Student: The target is the bacterial dehydratase FabZ: MLDSAAIRRTIPHRAPFLLVDQILELEPSKRILGTRDVRMDDPWLSGHFPGFPVMPGVLIVEALAQTAAVLMMYDQDMPGKFPFFAGIDKARFRRPVVPGDRLHLELTVLKQRPGSSKLQGVARVGDDVAAQAEMLAVLRQAD

The starting design is a 67-residue minibinder: SEIVRALRSFLALLRDQLAEEERSFRAAVANSRSDAEREEIERRFARLRSIFEALIREYEERLAENQ

The predicted pose of the binder on its target:
Amino acid sequence: MLDSAAIRRTIPHRAPFLLVDQILELEPSKRILGTRDVRMDDPWLSGHFPGFPVMPGVLIVEALAQTAAVLMMYDQDMPGKFPFFAGIDKARFRRPVVPGDRLHLELTVLKQRPGSSKLQGVARVGDDVAAQAEMLAVLRQAD
Amino acid sequence: SEIVRALRSFLALLRDQLAEEERSFRAAVANSRSDAEREEIERRFARLRSIFEALIREYEERLAENQ
């Protein structure tokens, strides 16, 4: 659906901070599904065990937030404004995410108002839930 | 407000995660078996810390804008 170039046209995040690779599915005002391939050379990998680096859980949540921002820009394209993740609630981390894993980043709209959206975020590797959280995304003036 | 509370909550999670990563880094350095392994651990942590510090600053700025 959207490749990396399209995502970069939609949200301001750039490497190494851009954490969503592509959008597979987008249902306006309802749902978005993105992906992130976790790579051995990602600069934010935990170094606790040099042979077993992991993606920090809060970065999985940030990846969900960036995916949510893409949906919000699609739904509420407002000149001079862009969405940012404003908060997290009910965060749960279920399994480690490691290089070679492909994250599926699913956001479902729970409530939408002008200038803000509340979403349920679920990140999966295959059938396994890796992380989940409720999210609030809001629009702000671009500086 | 819900926005401020949520921003504070996530900022605390970012800070806690970075502190945990630093503790893990120190343990990994102490257990390294060669200068090459230690240097790789140090490079990985430096990159990770830079990213976390940038995110923390971004969320601190968002919090300030909403107060």

Where do they meet?

Tutor: The binder's first helix lies against target Val58, Val61, Phe85 to Ile88 and Leu136, and reaches Ser46 and His48. Its second helix covers target Pro16, Phe17, Pro43 and Trp44, with polar links to Glu62 and Arg140. All structures and binding effects here are a model's predictions, with nothing measured.

Student: Taking this design as the parent, what does E65K do to the binder?

Tutor: It is predicted to be neutral. Binder Glu65, on the second helix, forms a salt bridge with target Arg140, and lysine pairs with target Asp143 instead. One ion pair plausibly replaces the other. The parent stays.

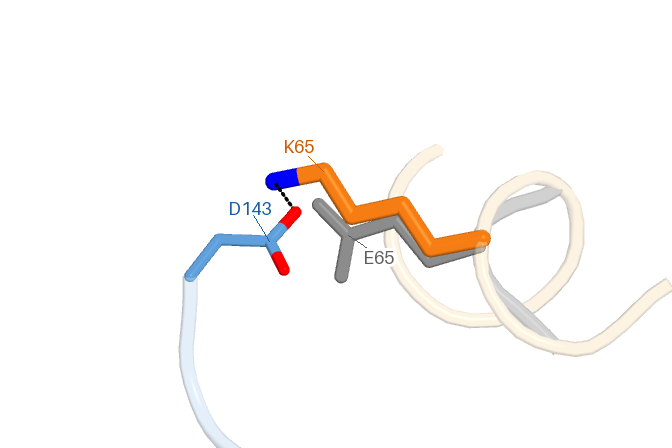
E65K near target Asp143, with the old side chain gray, the new one orange and target residues blue. The close-ups each come from a single predicted structure, whose polar contacts are dashed; the text counts only contacts that most of the models share.

Student: What about A28V+Y59E?

Tutor: That variant ranks far worse, and has no reliable pose. In the parent, Ala28 rests against target His48, while Tyr59 hydrogen-bonds to target Glu62 and touches Phe85. Glutamate beside Glu62 could be repelled, but valine's extra bulk may also matter.

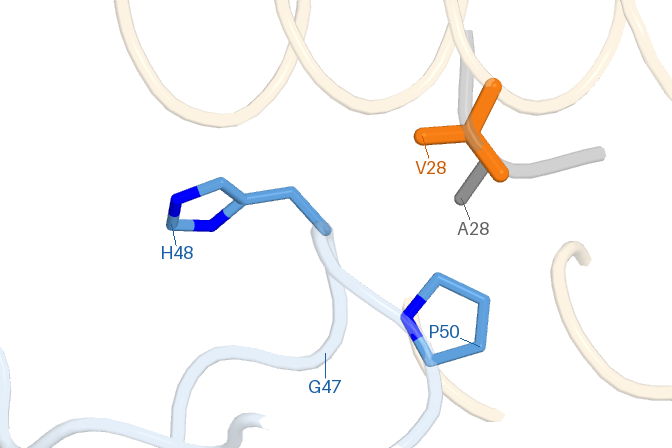
A28V with target Gly47, His48 and Pro50.

Student: And Q17L+R47L?

Tutor: It is expected to be a much weaker binder. Binder Gln17 lies against target Pro56 and Val58, and binder Arg47 against target Pro43. Both leucines remove polar groups, but without a dependable pose I cannot say which is costly.

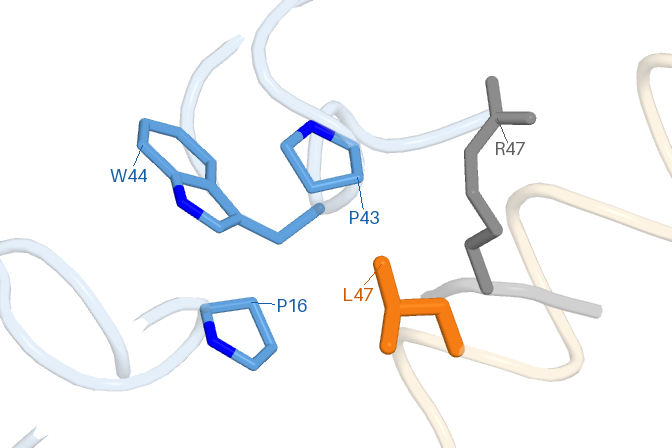
R47L with target Pro16, Pro43 and Trp44.

Student: How does F10E fare?

Tutor: It is predicted to be strongly deleterious. Phe10, on the first helix, nestles among target Val58, Val61, Phe85 and Ile88. The variant cannot be placed with confidence, probably because it trades a large nonpolar ring for a charge in hydrophobic surroundings.

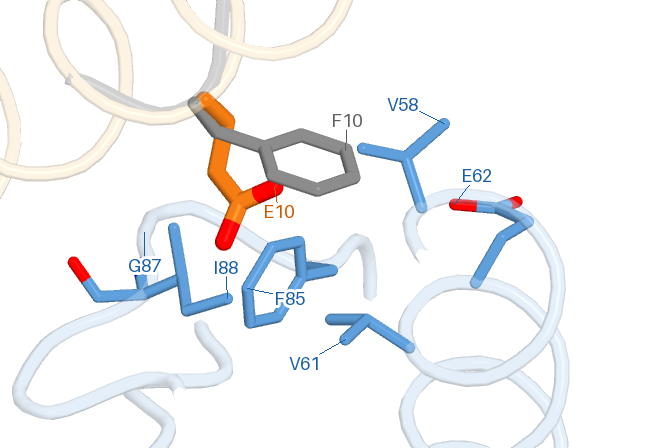
F10E laid onto the parent's pose, with target Val58, Val61, Phe85 and Ile88.

Student: What happens with R44E+A54R?

Tutor: The pair comes out far behind in the prediction, with an uncertain pose. Binder Arg44 only grazes the target loop around Pro43, and binder Ala54 touches target Phe17. Arginine might crowd that ring, or the charge reversal might be unwelcome; their effects are not separated.

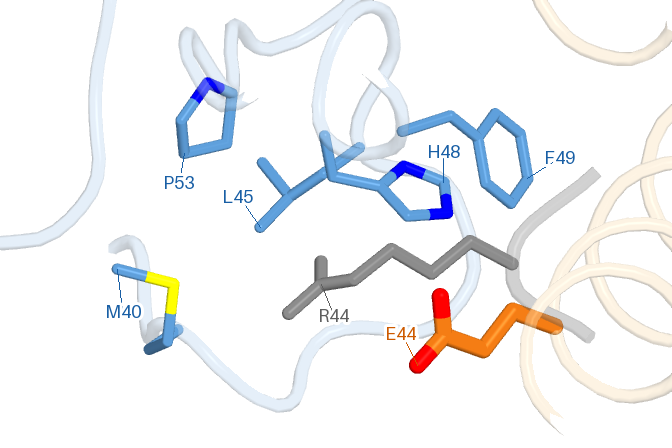
R44E with target Met40, Leu45, His48, Phe49 and Pro53.

Student: And I51T+R62K?

Tutor: This ranks worse, and its placement is unreliable. Binder Ile51 covers target Pro16, Phe17, Pro43 and Trp44. Binder Arg62 lies against target Phe84 and hydrogen-bonds to the Phe85 backbone. Threonine offers less nonpolar surface and lysine fewer hydrogen-bonding options, but this pair alone cannot assign the loss.

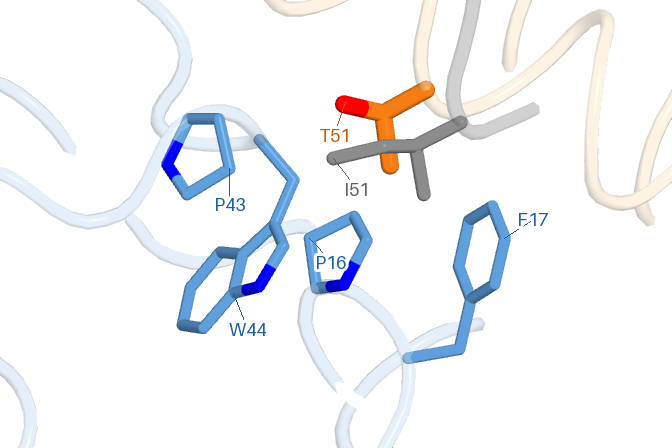
I51T with target Pro16, Phe17, Pro43 and Trp44.

Student: What does A6L do?

Tutor: It is predicted to be beneficial, and becomes the parent. Ala6, early in the first helix, touches target Gly87; leucine keeps that contact and reaches target Leu136. It probably fills room that glycine leaves on the strand surface. Elsewhere, binder Arg44 gains contacts with target Asp42 and His48, while binder Ser24 loses His48.

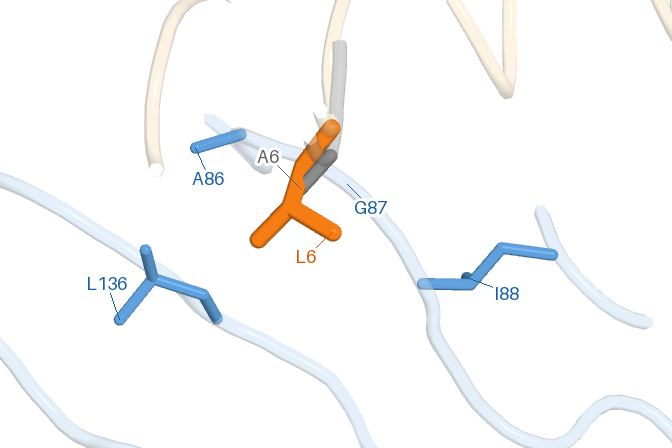
A6L with target Ala86, Gly87, Ile88 and Leu136.

Student: How about F52L?

Tutor: The variant ranks far worse and lacks a trustworthy pose. Phe52, on the second helix, presses against target Pro56, Val58 and Leu59. Leucine is also hydrophobic, so the ring's size and flat shape seem to matter.

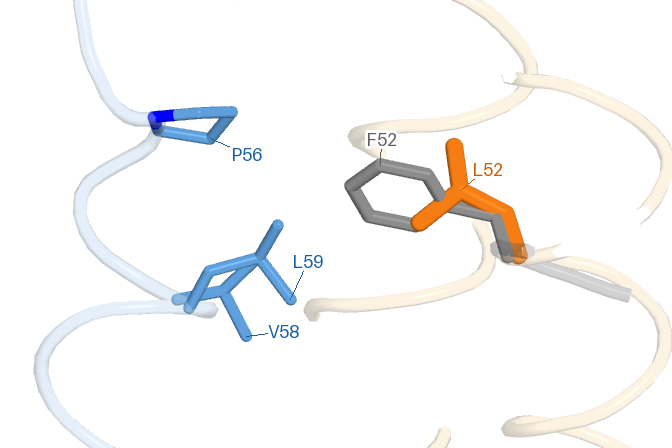
F52L laid onto the parent's pose, with target Pro56, Val58 and Leu59.

Student: And L7Y?

Tutor: It is expected to be a far weaker binder. Binder Leu7 sits against target Ala86, with a hydrogen bond between their backbones. Tyrosine may be too bulky so near the strand, though no clear pose is available to confirm that.

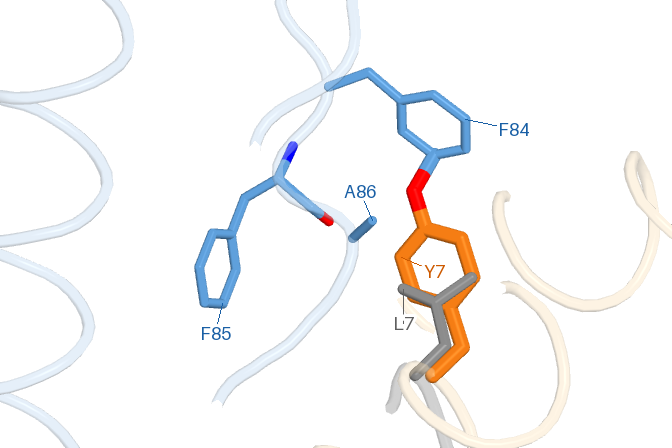
L7Y with target Phe84, Phe85 and Ala86.

Student: What about L7I?

Tutor: Isoleucine comes out ahead in the prediction and is carried forward. It keeps the backbone hydrogen bond to target Ala86 but loses the packing there, while binder Arg44 shifts its hydrogen bond from target Asp42 to His48. These contacts do not readily explain the gain.

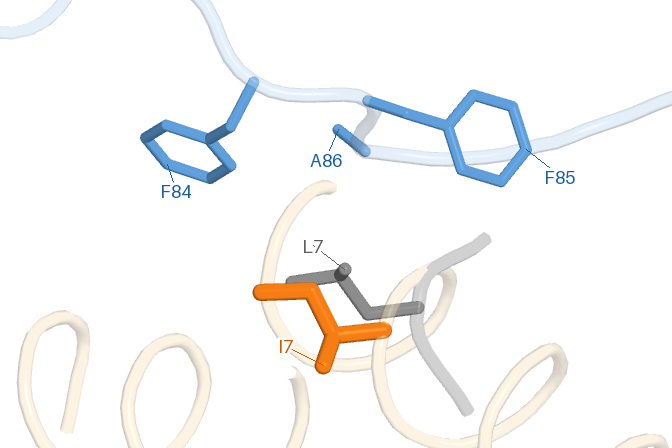
L7I with target Phe84, Phe85 and Ala86.

Student: How does F10V+E37Y do?

Tutor: It is predicted to be highly deleterious, with no settled pose. Binder Phe10 contacts target Val58 and Val61, whereas binder Glu37 merely brushes target Phe49. Given F10E, I suspect the missing ring, though the tyrosine could contribute.

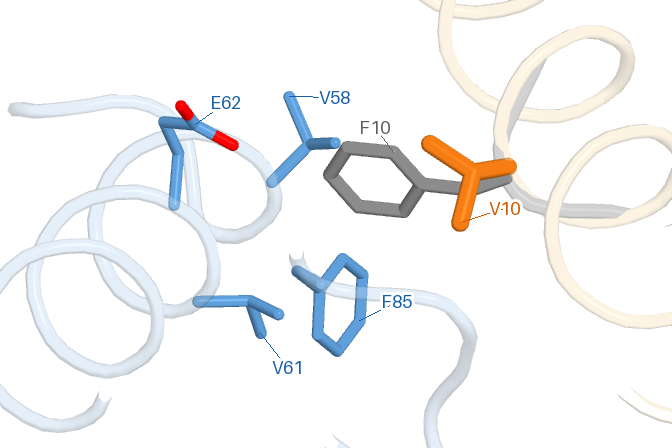
F10V laid onto the parent's pose, with target Val58, Val61, Glu62 and Phe85.

Student: And L14I+R44K?

Tutor: This ranks better, so both substitutions enter the parent. Binder Ile14 touches target Val58 as leucine does, while Lys44 gives up arginine's hydrogen bond and packing with target His48. Binder Ile3 gains target Leu136, and binder Leu13 gains target Val58 and Phe93, though some other contacts go. The first helix may sit more snugly, but neither substitution can take the credit alone.

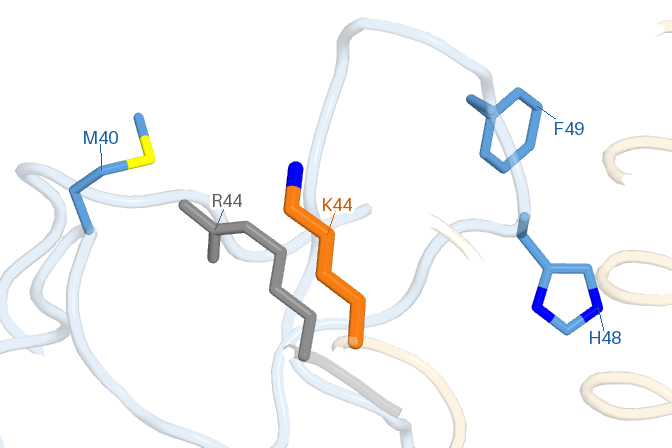
R44K with target Met40, His48 and Phe49.

Student: What does E21Q do?

Tutor: It falls far behind in the prediction. Glu21, on the first helix, hydrogen-bonds to target Ser46; glutamine still touches the serine but loses that bond. A charged carboxylate is the stronger acceptor, which may explain part of so large a drop.

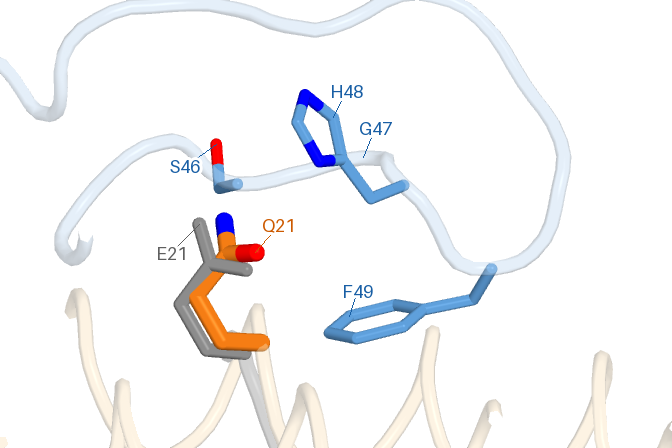
E21Q with target Ser46, Gly47, His48 and Phe49.

Student: How about I3L+L55R?

Tutor: That is expected to be a much weaker binder, and its pose is in doubt. Binder Ile3 lies on target Leu136 and Val138, and binder Leu55 against target Glu62. Arginine could in principle pair with that glutamate, but may not fit. The altered branching at position 3 could also be responsible.

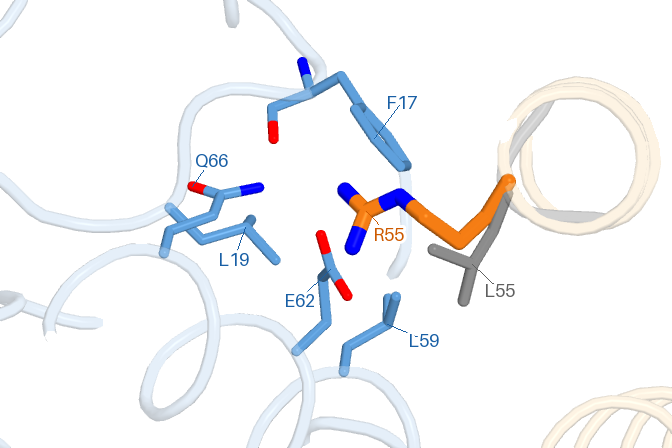
L55R laid onto the parent's pose, with target Phe17, Leu59 and Glu62.

Student: And L6G+Q17E?

Tutor: The combination is predicted to be deleterious. Binder Leu6 spans target Gly87, Ile88, Asp89 and Leu136, while glycine hardly reaches the strand. Binder Glu17 retains glutamine's hydrogen bonds to the backbone of target Gly57 and Val58. Lost packing and glycine's poor helix propensity look the likelier causes, although the added charge is not cleared.

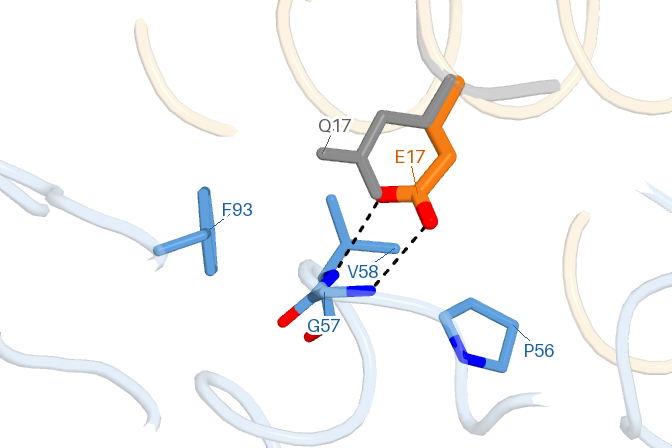
Q17E with target Pro56, Gly57, Val58 and Phe93.

Student: What about L48I?

Tutor: It ranks worse. Leu48, on the second helix, touches target Ser46, and isoleucine adds target Trp44. Farther along, binder Glu65 loses its salt bridge to target Arg140, which hydrogen-bonds to binder Asn66 instead. Branching near the backbone may shift the helix, but the contacts offer no clear cause.

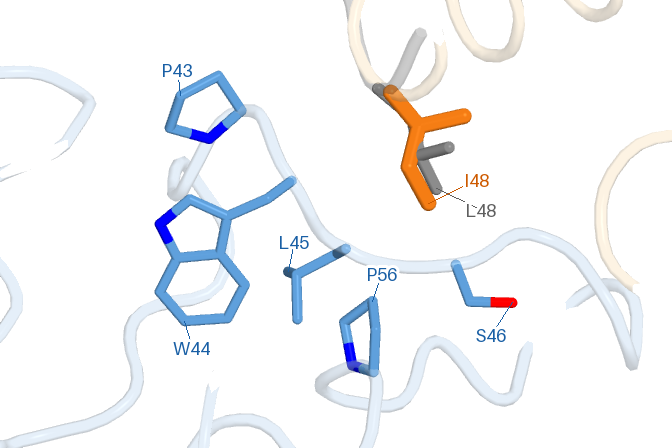
L48I with target Pro43, Trp44, Leu45, Ser46 and Pro56.

Student: How does Y59K+E65A fare?

Tutor: It is expected to be a stronger binder, and becomes the parent. Binder Lys59 forms a salt bridge with target Glu62 in place of tyrosine's hydrogen bond. Binder Ala65 keeps touching target Phe85 but drops glutamate's links to target Arg140. The new charge pair is a plausible reason, consistent with the Y59E variant, though neither substitution is assessed alone.

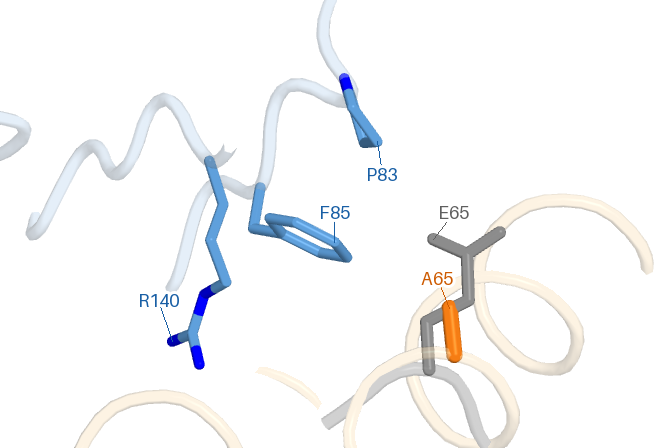
E65A with target Pro83, Phe85 and Arg140.

Student: And K44R?

Tutor: The prediction is essentially unchanged, so lysine stays. Binder Lys44 only skims target Pro43, and arginine skims Pro43 and Gly47. Either positive side chain seems acceptable at this edge, which hints that L14I drives the earlier paired gain.

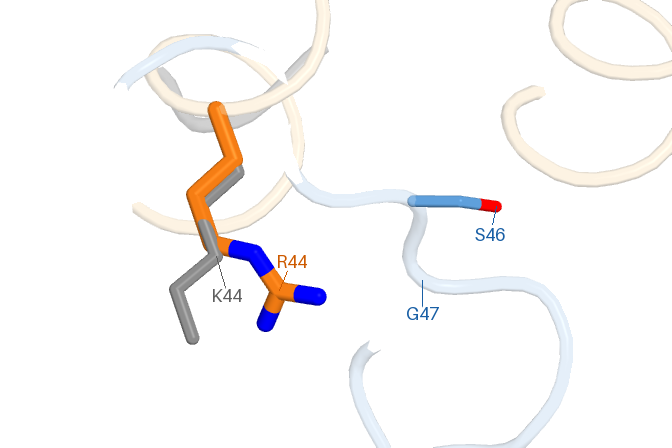
K44R with target Ser46 and Gly47.

Student: What does I51T do alone?

Tutor: It is predicted to be neutral, and isoleucine is kept. Binder Ile51 contacts target Pro16, Pro43 and Trp44; threonine keeps Trp44 and exchanges the prolines for Phe17 and Leu59. Its similar branching may suffice. That casts suspicion on R62K in the earlier pair, although the parent differs.

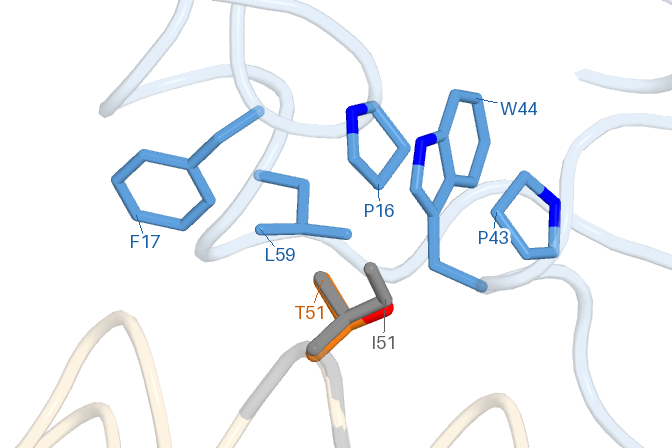
I51T with target Pro16, Phe17, Pro43, Trp44 and Leu59.

Student: Which design is best overall?

Tutor: The one carrying A6L+L7I+L14I+R44K+Y59K+E65A ranks far better than the start, with a confidently predicted interface: SEIVRLIRSFLALIRDQLAEEERSFRAAVANSRSDAEREEIERKFARLRSIFEALIREKEERLAANQ

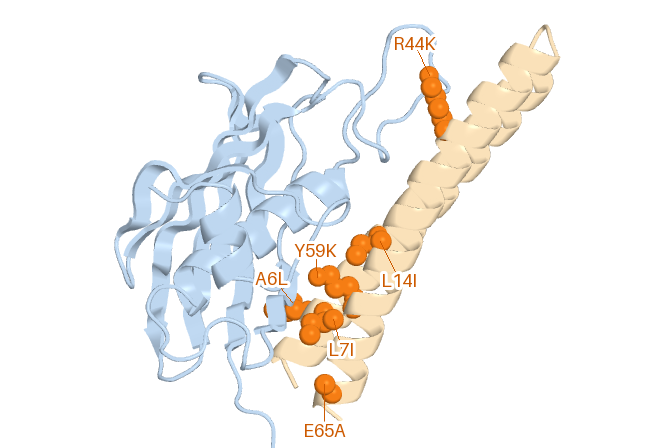
The final complex, with the target pale blue, the binder pale orange and side chains that differ from the start as orange spheres.

Student: So what does this target want from a binder?

Tutor: The predictions favor a hydrophobic core around target Val58, with binder Phe10 and Phe52 supplying large rings. Along the target strands, they favor leucine at binder position 6, reaching Gly87 and Leu136, and isoleucine at 7. Isoleucine at 14 and leucine at 48 are also preferred, for less clear reasons.

Among polar binder residues, they favor Lys59 opposite target Glu62, on evidence from paired substitutions, and glutamate at 21, although its Ser46 contact is not evident in the final model. Binder Gln17 and Arg62 hydrogen-bond to the target backbone and look worth keeping. Binder positions 44, 51 and 65 allow some variation.

The predictions argue against replacing either core phenylalanine with a smaller or charged residue, against tyrosine at 7 and against glutamine at 21. More tentatively, they disfavor glycine at 6, arginine at 54 or 55, and a negative charge at 59.